# A minibinder against an LprI-like domain

A phenylalanine stands out as the only aromatic residue in a largely helical site otherwise made of charged, polar and aliphatic side chains. The site belongs to a lysozyme inhibitor LprI-like N-terminal domain-containing protein from Alphaproteobacteria, and the binder is a 65-residue miniprotein.

The target sequence: MRALALALMAAFPTAALSDPVGECGGGSQVEIADCLALQEDAAEQSMQTILGFARASAAELDEITERSVALPALEAAQTAWETYRAAQCDFIGSTYGGGSGTGIAIRSCRIELTRARETELRHTIR

The starting binder: RARERLDELFEAAQRGPKSRKGLERIQNLIVEAAGYPLSSIERKLLDAFTEQFREYQKLFRRRAR

A model of the two together, with the target as the first chain:
Amino acid sequence: MRALALALMAAFPTAALSDPVGECGGGSQVEIADCLALQEDAAEQSMQTILGFARASAAELDEITERSVALPALEAAQTAWETYRAAQCDFIGSTYGGGSGTGIAIRSCRIELTRARETELRHTIR
Amino acid sequence: RARERLDELFEAAQRGPKSRKGLERIQNLIVEAAGYPLSSIERKLLDAFTEQFREYQKLFRRRAR
């Protein structure tokens, strides 16, 4: 039994400008590439900043509990995630068949995954 | 309250500024967050992103002449 789905129009458009290429649109290919490089650097720096705080939080927990568990687990998770990011973005790039859009696709993939990782890590900081 | 403002700053920082209005928005978030009573960790986080924002200001000025 399905209730009639009323189309509740969200007051906020969820128009996805989360796509890094869309965020960098409106210029020449060189300008888009420069913008994406800046966005990748921004995402990476933000993640590394939060990772440092996540490391400190995990180390403090291990000190309090006198168990060396949380920090090693974080380091293992981060290493696995970095490996995943590389493999996933290589796969995404491979779907472009070697065209000039390949590099843009790979970089966009890295930006999106890095932004998501920062958010995941931020939730572990106390 | 302070946490919500810091969350807005983190979202803006990971995306980087795209315009002078974007720079102003991030700067305003930093100033607003600094006005709240922050915990020790929140203050350290704000300091870290303030430094990152200064680096973005330098890069953005060179790019957006």

All structures and binding effects here are computed predictions, and none comes from an experiment. Each variant carries mutations in the binder and is compared with the reference, the best design up to that point. The first reference is the starting binder, which the model cannot place on the target with confidence.

## Helices 1 and 3 of the binder

The variant with I41L and Q52K, both in helix 3, is predicted to bind more weakly than the reference. Its placement is just as uncertain, so there are no reliable contacts to explain the loss, and the pair is dropped.

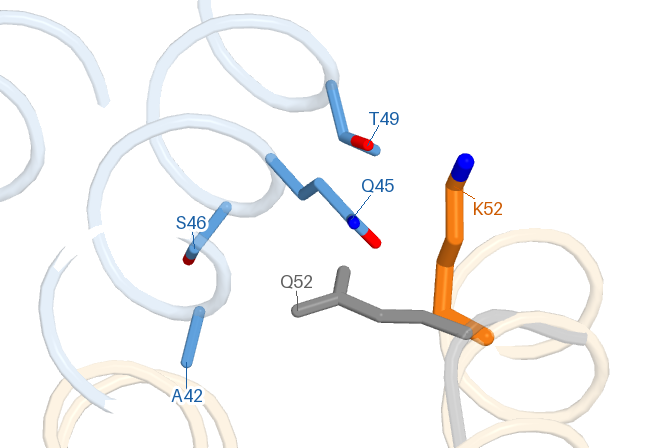
Binder mutation Q52K near target A42, Q45, S46 and T49, with the old side chain in gray, the new one in orange and target residues in blue. Dashes in these pictures mark polar contacts in a single prediction; the discussion ignores those that don't recur across predictions.

The modeled complex suggests that A13V in helix 1, together with I41L, tightens binding greatly. The binder now has a defined position: L41 rests against target F53, I125 and R126, while V13 grazes target A42 and S46. Leucine suits an aromatic and aliphatic patch, but I41L also appeared in the previous variant, and neither mutation is tested alone. Both enter the reference.

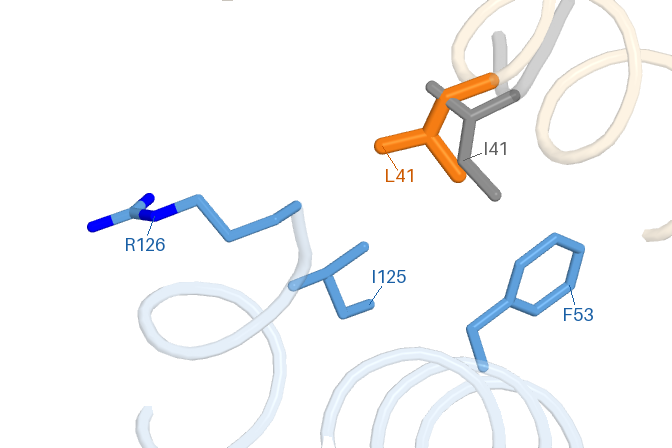
Binder mutation I41L, with target F53, I125 and R126.

## Helix 1 and the target's arginines

With E11D, predicted binding improves. The glutamate has no persistent partner, whereas the aspartate forms a salt bridge with target R122. The charge is the same, so the shorter side chain probably holds its carboxylate in a better place. D11 is carried forward.

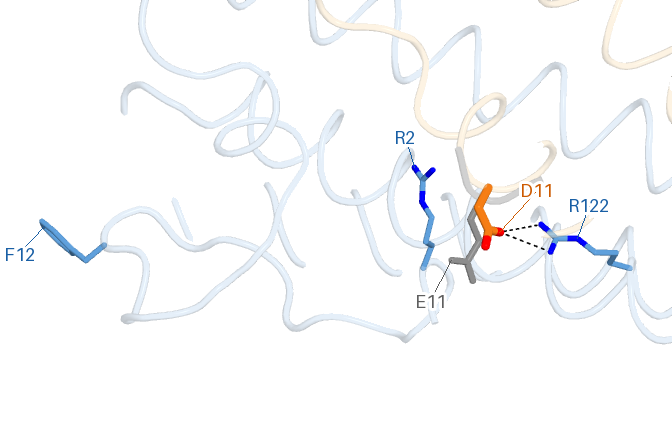
Binder mutation E11D, with target R2, F12 and R122.

Following R15M and L45I, computed binding is sharply reduced. Binder R15 forms a salt bridge with target E23 and lies against target R115, despite their like charges. Methionine touches both, and target L17 too, but cannot make the bridge. In helix 3, I45 meets target F53 as the leucine does, while binder L41 loses target I125. The lost charge or the β-branched isoleucine could be responsible, and neither mutation is kept.

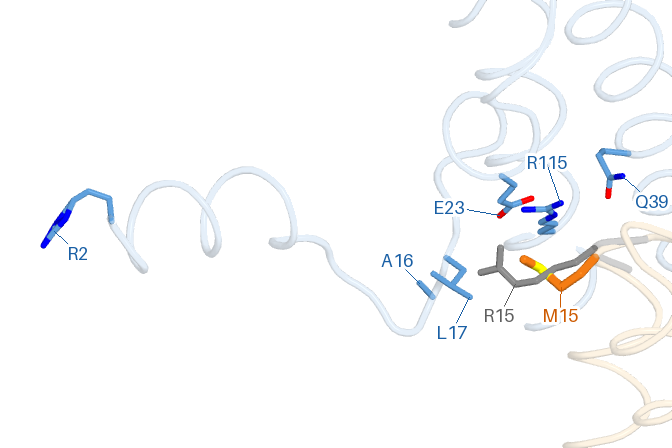
Binder mutation R15M, with target residues including L17, E23 and R115.

The variant with D7Y is predicted to bind about as well as the reference. A salt bridge to target R122 gives way to a ring lying against that arginine, and binder F10 gains contact with target I50. The gains seem to offset the loss, and the reference keeps D7.

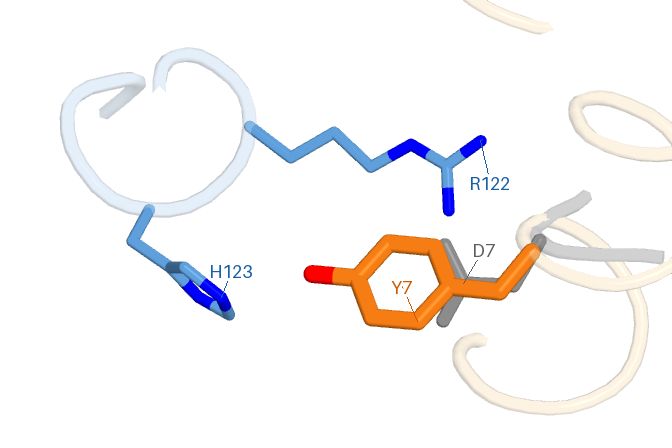
Binder mutation D7Y, with target R122 and H123.

The model suggests that R15Q with Y56V loosens binding considerably. In the reference, R15 pairs with target E23, and Y56, in helix 3, sits against target A42. The variant gives up both the charge and the ring, and can no longer be placed reliably. The two effects cannot be separated, and both mutations are set aside.

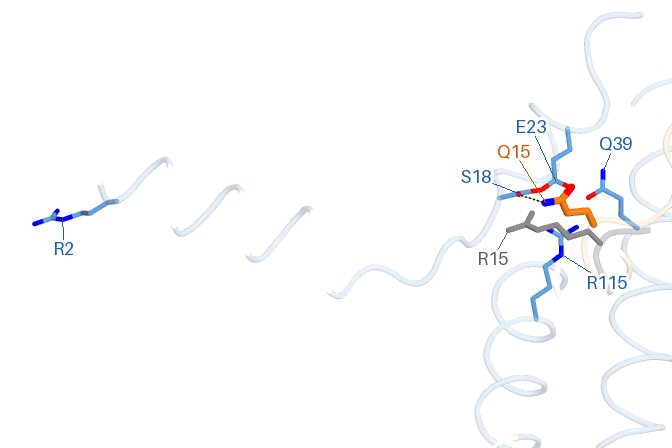
Binder mutation R15Q, with target residues including E23 and R115.

With R15W, predicted binding weakens. Tryptophan lies against target S18 and R115, but the salt bridge to target E23 is gone. This mutation comes alone, so it suggests more directly that the charge pair is worth more than added bulk or relief from the neighboring positive charge. R15 stays.

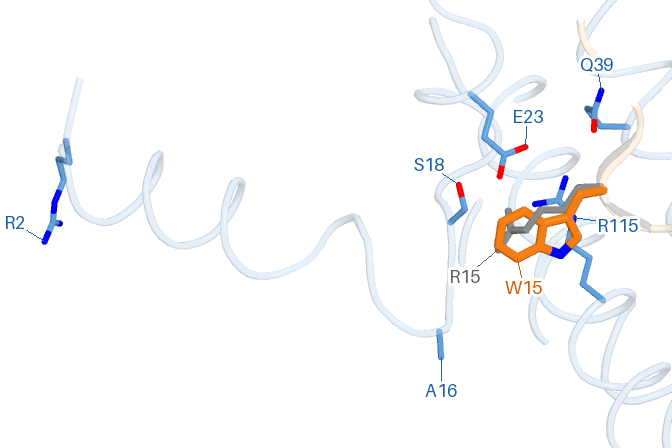
Binder mutation R15W, with target residues including S18, E23 and R115.

## The binder's nonpolar contacts

Following F10N and L41Y, computed binding falls steeply, and the binder's position becomes uncertain. In the reference, F10 leans on target R122, and L41 on target F53 and I125. Asparagine offers far less nonpolar surface, and tyrosine may be too large for the leucine's place. Either could explain the result, and the reference is unchanged.

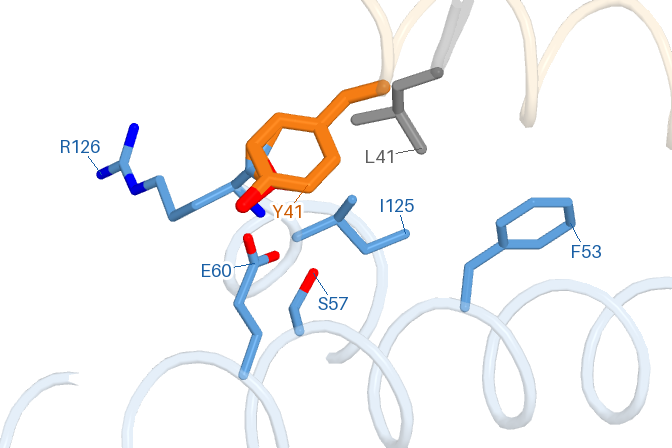
Binder mutation L41Y, with target residues including F53, I125 and R126.

## Around target D41, A43 and L38

The variant with E55K, in helix 3, is predicted to bind more strongly than the reference. The glutamate hydrogen bonds to target Q45; lysine keeps that bond and adds a salt bridge with target D41. Putting a positive charge in place of a negative one beside an aspartate is the likely benefit, and K55 joins the reference.

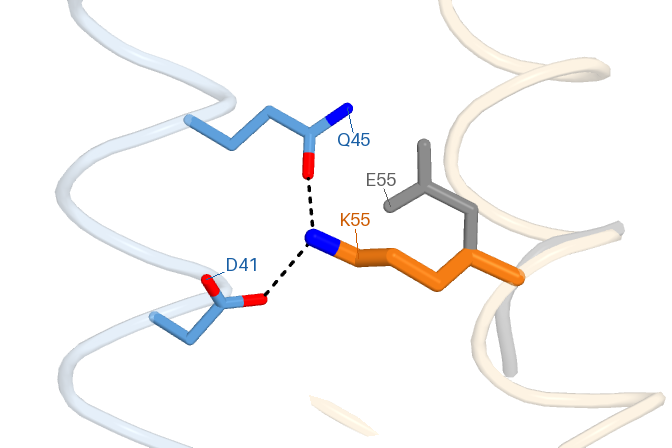
Binder mutation E55K, with target D41 and Q45.

The modeled complex suggests that Q14G with Y56Q leaves binding essentially unchanged. Glycine preserves the backbone hydrogen bond to target A43, but gives up the glutamine's contact with target R115 and its hydrogen bond to target E118. Y56 covers target L38 and A42 and hydrogen bonds to target D41 and the A42 backbone, whereas Q56 only brushes A42.

Binder K18 gains contact with target C35, but K55 loses both its partners and L41 loses target R126. So much loss at no net cost is hard to explain from the contacts, though one mutation may be offsetting the other. The pair is not adopted.

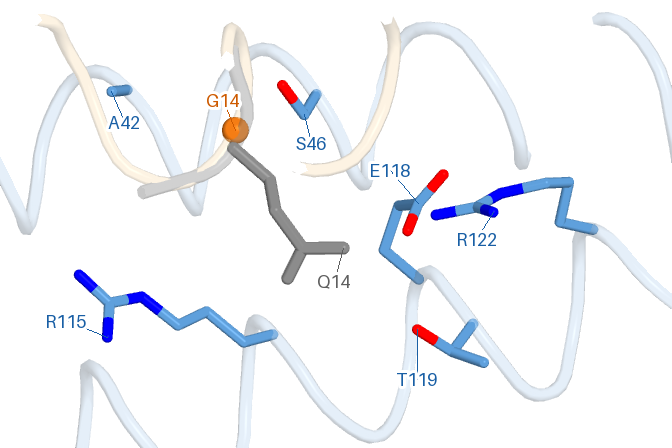
Binder mutation Q14G, with target residues including R115, E118 and R122.

With Q14F and R15K, predicted binding weakens greatly, and the model no longer settles on a placement. The reference has Q14 bonded to target A43 and E118, and R15 to target E23 and the nearby R115. Phenylalanine may crowd this polar spot, and lysine keeps the charge but lacks arginine's reach and hydrogen bonding geometry. Neither is isolated, and neither is kept.

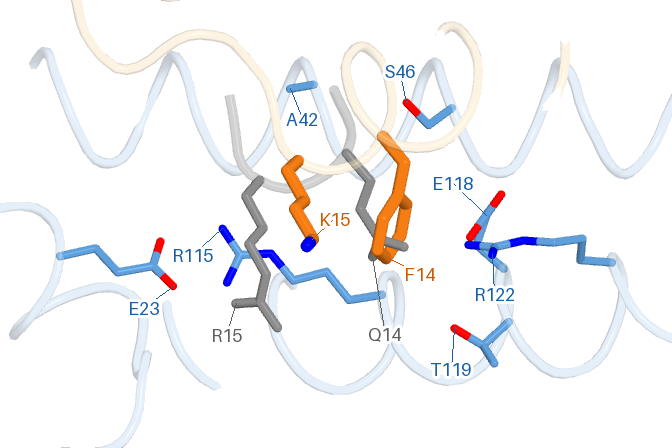
Binder mutations Q14F and R15K, with target residues including E23, R115 and E118.

Following L59G, computed binding is much reduced. The leucine makes only glancing contact with target L38, and glycine makes no steady contact. However, binder K55 also loses target D41 and Q45, while binder R63 comes to lie against target L38. Glycine favors helices poorly, so I suspect it unsettles this end of helix 3. L59 stays.

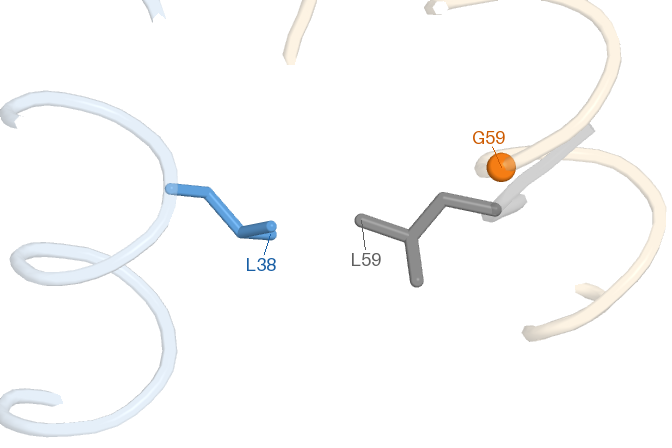
Binder mutation L59G, with target L38.

## Target F53 and R122

The variant with D7E and L41D is predicted to bind far more weakly than the reference. E7 retains the salt bridge to target R122 and adds contact along its side chain. Aspartate at binder position 41 scarcely reaches target F53 and loses target I125 and R126, while binder K18 lets go of target E23 and Q39. A short, charged group on that largely nonpolar patch is the likelier cause, although it is not tested alone. Both mutations are dropped.

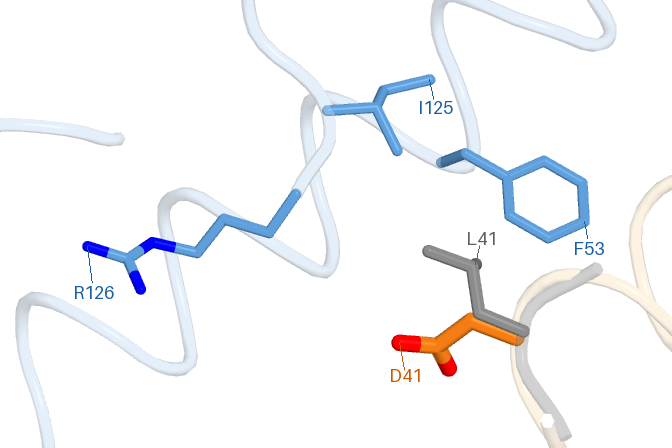
Binder mutation L41D, with target F53, I125 and R126.

The model suggests that D7Y, now on the reference containing K55, loosens binding greatly. As before, the tyrosine trades the salt bridge for contact with target R122, and binder F10 reaches target I50. This time binder Q14 also presses against target E118. The contacts do not explain why a previously neutral mutation now costs so much, and this variant is not kept.

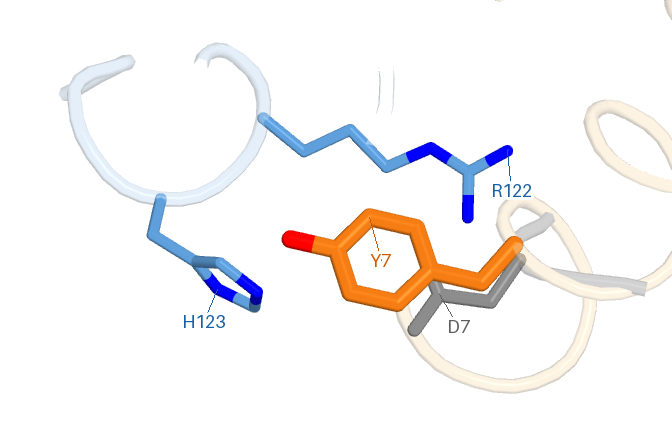
Binder mutation D7Y, with target R122 and H123.

With D7Y and Q14G together, predicted binding improves. Y7 again lies on target R122, and F10 on target I50. G14 keeps the backbone hydrogen bond to target A43 while shedding the side chain contacts with target R115 and E118. This variant differs from the previous one only by Q14G, so the glycine makes the difference when Y7 is present, perhaps by giving helix 1 room to settle. Both mutations enter the reference.

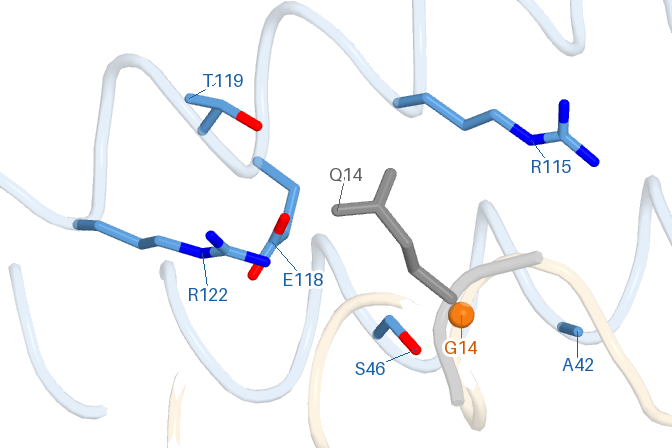
Binder mutation Q14G, with target residues including R115, E118 and R122.

## Target Q45 and S46

Following Q27E and Q52I, computed binding is reduced. Binder position 27, in helix 2, has no lasting target contact with either residue. Q52 hydrogen bonds to target S46 and the backbone of target A42 and lies against target Q45, and isoleucine keeps only the last of these. Binder Y56 picks up a bond to the A42 backbone, but K55 loses its bond to Q45. The missing polar contacts are the probable cause, though Q27E may contribute, and the pair is dropped.

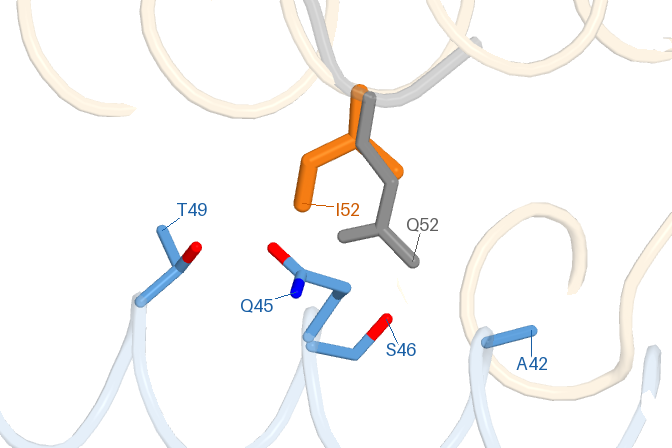
Binder mutation Q52I, with target A42, Q45, S46 and T49.

## What the target wants from a binder

The best design carries D7Y, E11D, A13V, Q14G, I41L and E55K. It has a confidently modeled interface and is predicted to bind far better than the starting binder.

The final binder: RARERLYELFDAVGRGPKSRKGLERIQNLIVEAAGYPLSSLERKLLDAFTEQFRKYQKLFRRRAR

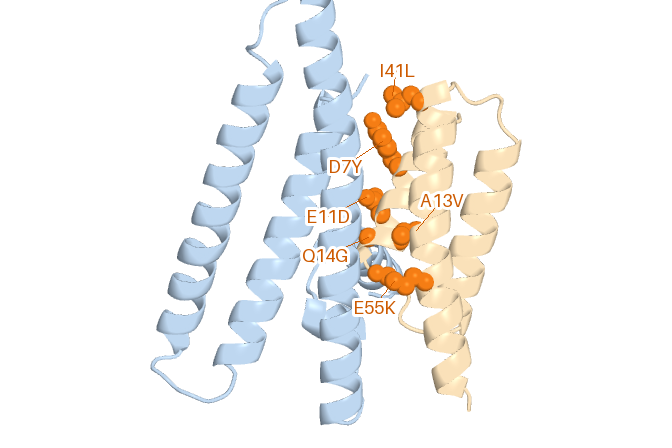
The final complex, with the target in pale blue, the binder in pale orange and side chains that differ from the start as orange spheres.

The predictions favor a binder that covers target F53 with nonpolar surface from helix 3, supplied here by L41, L45, A48 and the chain of K44. Further along, binder F49 rests on target S46, T49 and I50, and Y56 and F60 cover target L38. The same helix does best with a hydrogen bonding glutamine at 52, a lysine at 55 for target D41, and a helix-friendly leucine at 59.

On helix 1, the predictions favor a short acid at 11 and aromatic rings at 7 and 10 around target R122, with the tyrosine at 7 paying off only alongside glycine at 14. Target E23 calls for positive charge, provided by binder R15 and the loop residue K18.

The models argue against replacing binder R15 or putting glycine at 59. Less certainly, since these mutations came in pairs, they disfavor an acid or a large ring at 41, a bulky residue at 14, a small polar residue at 10, and replacement of Q52.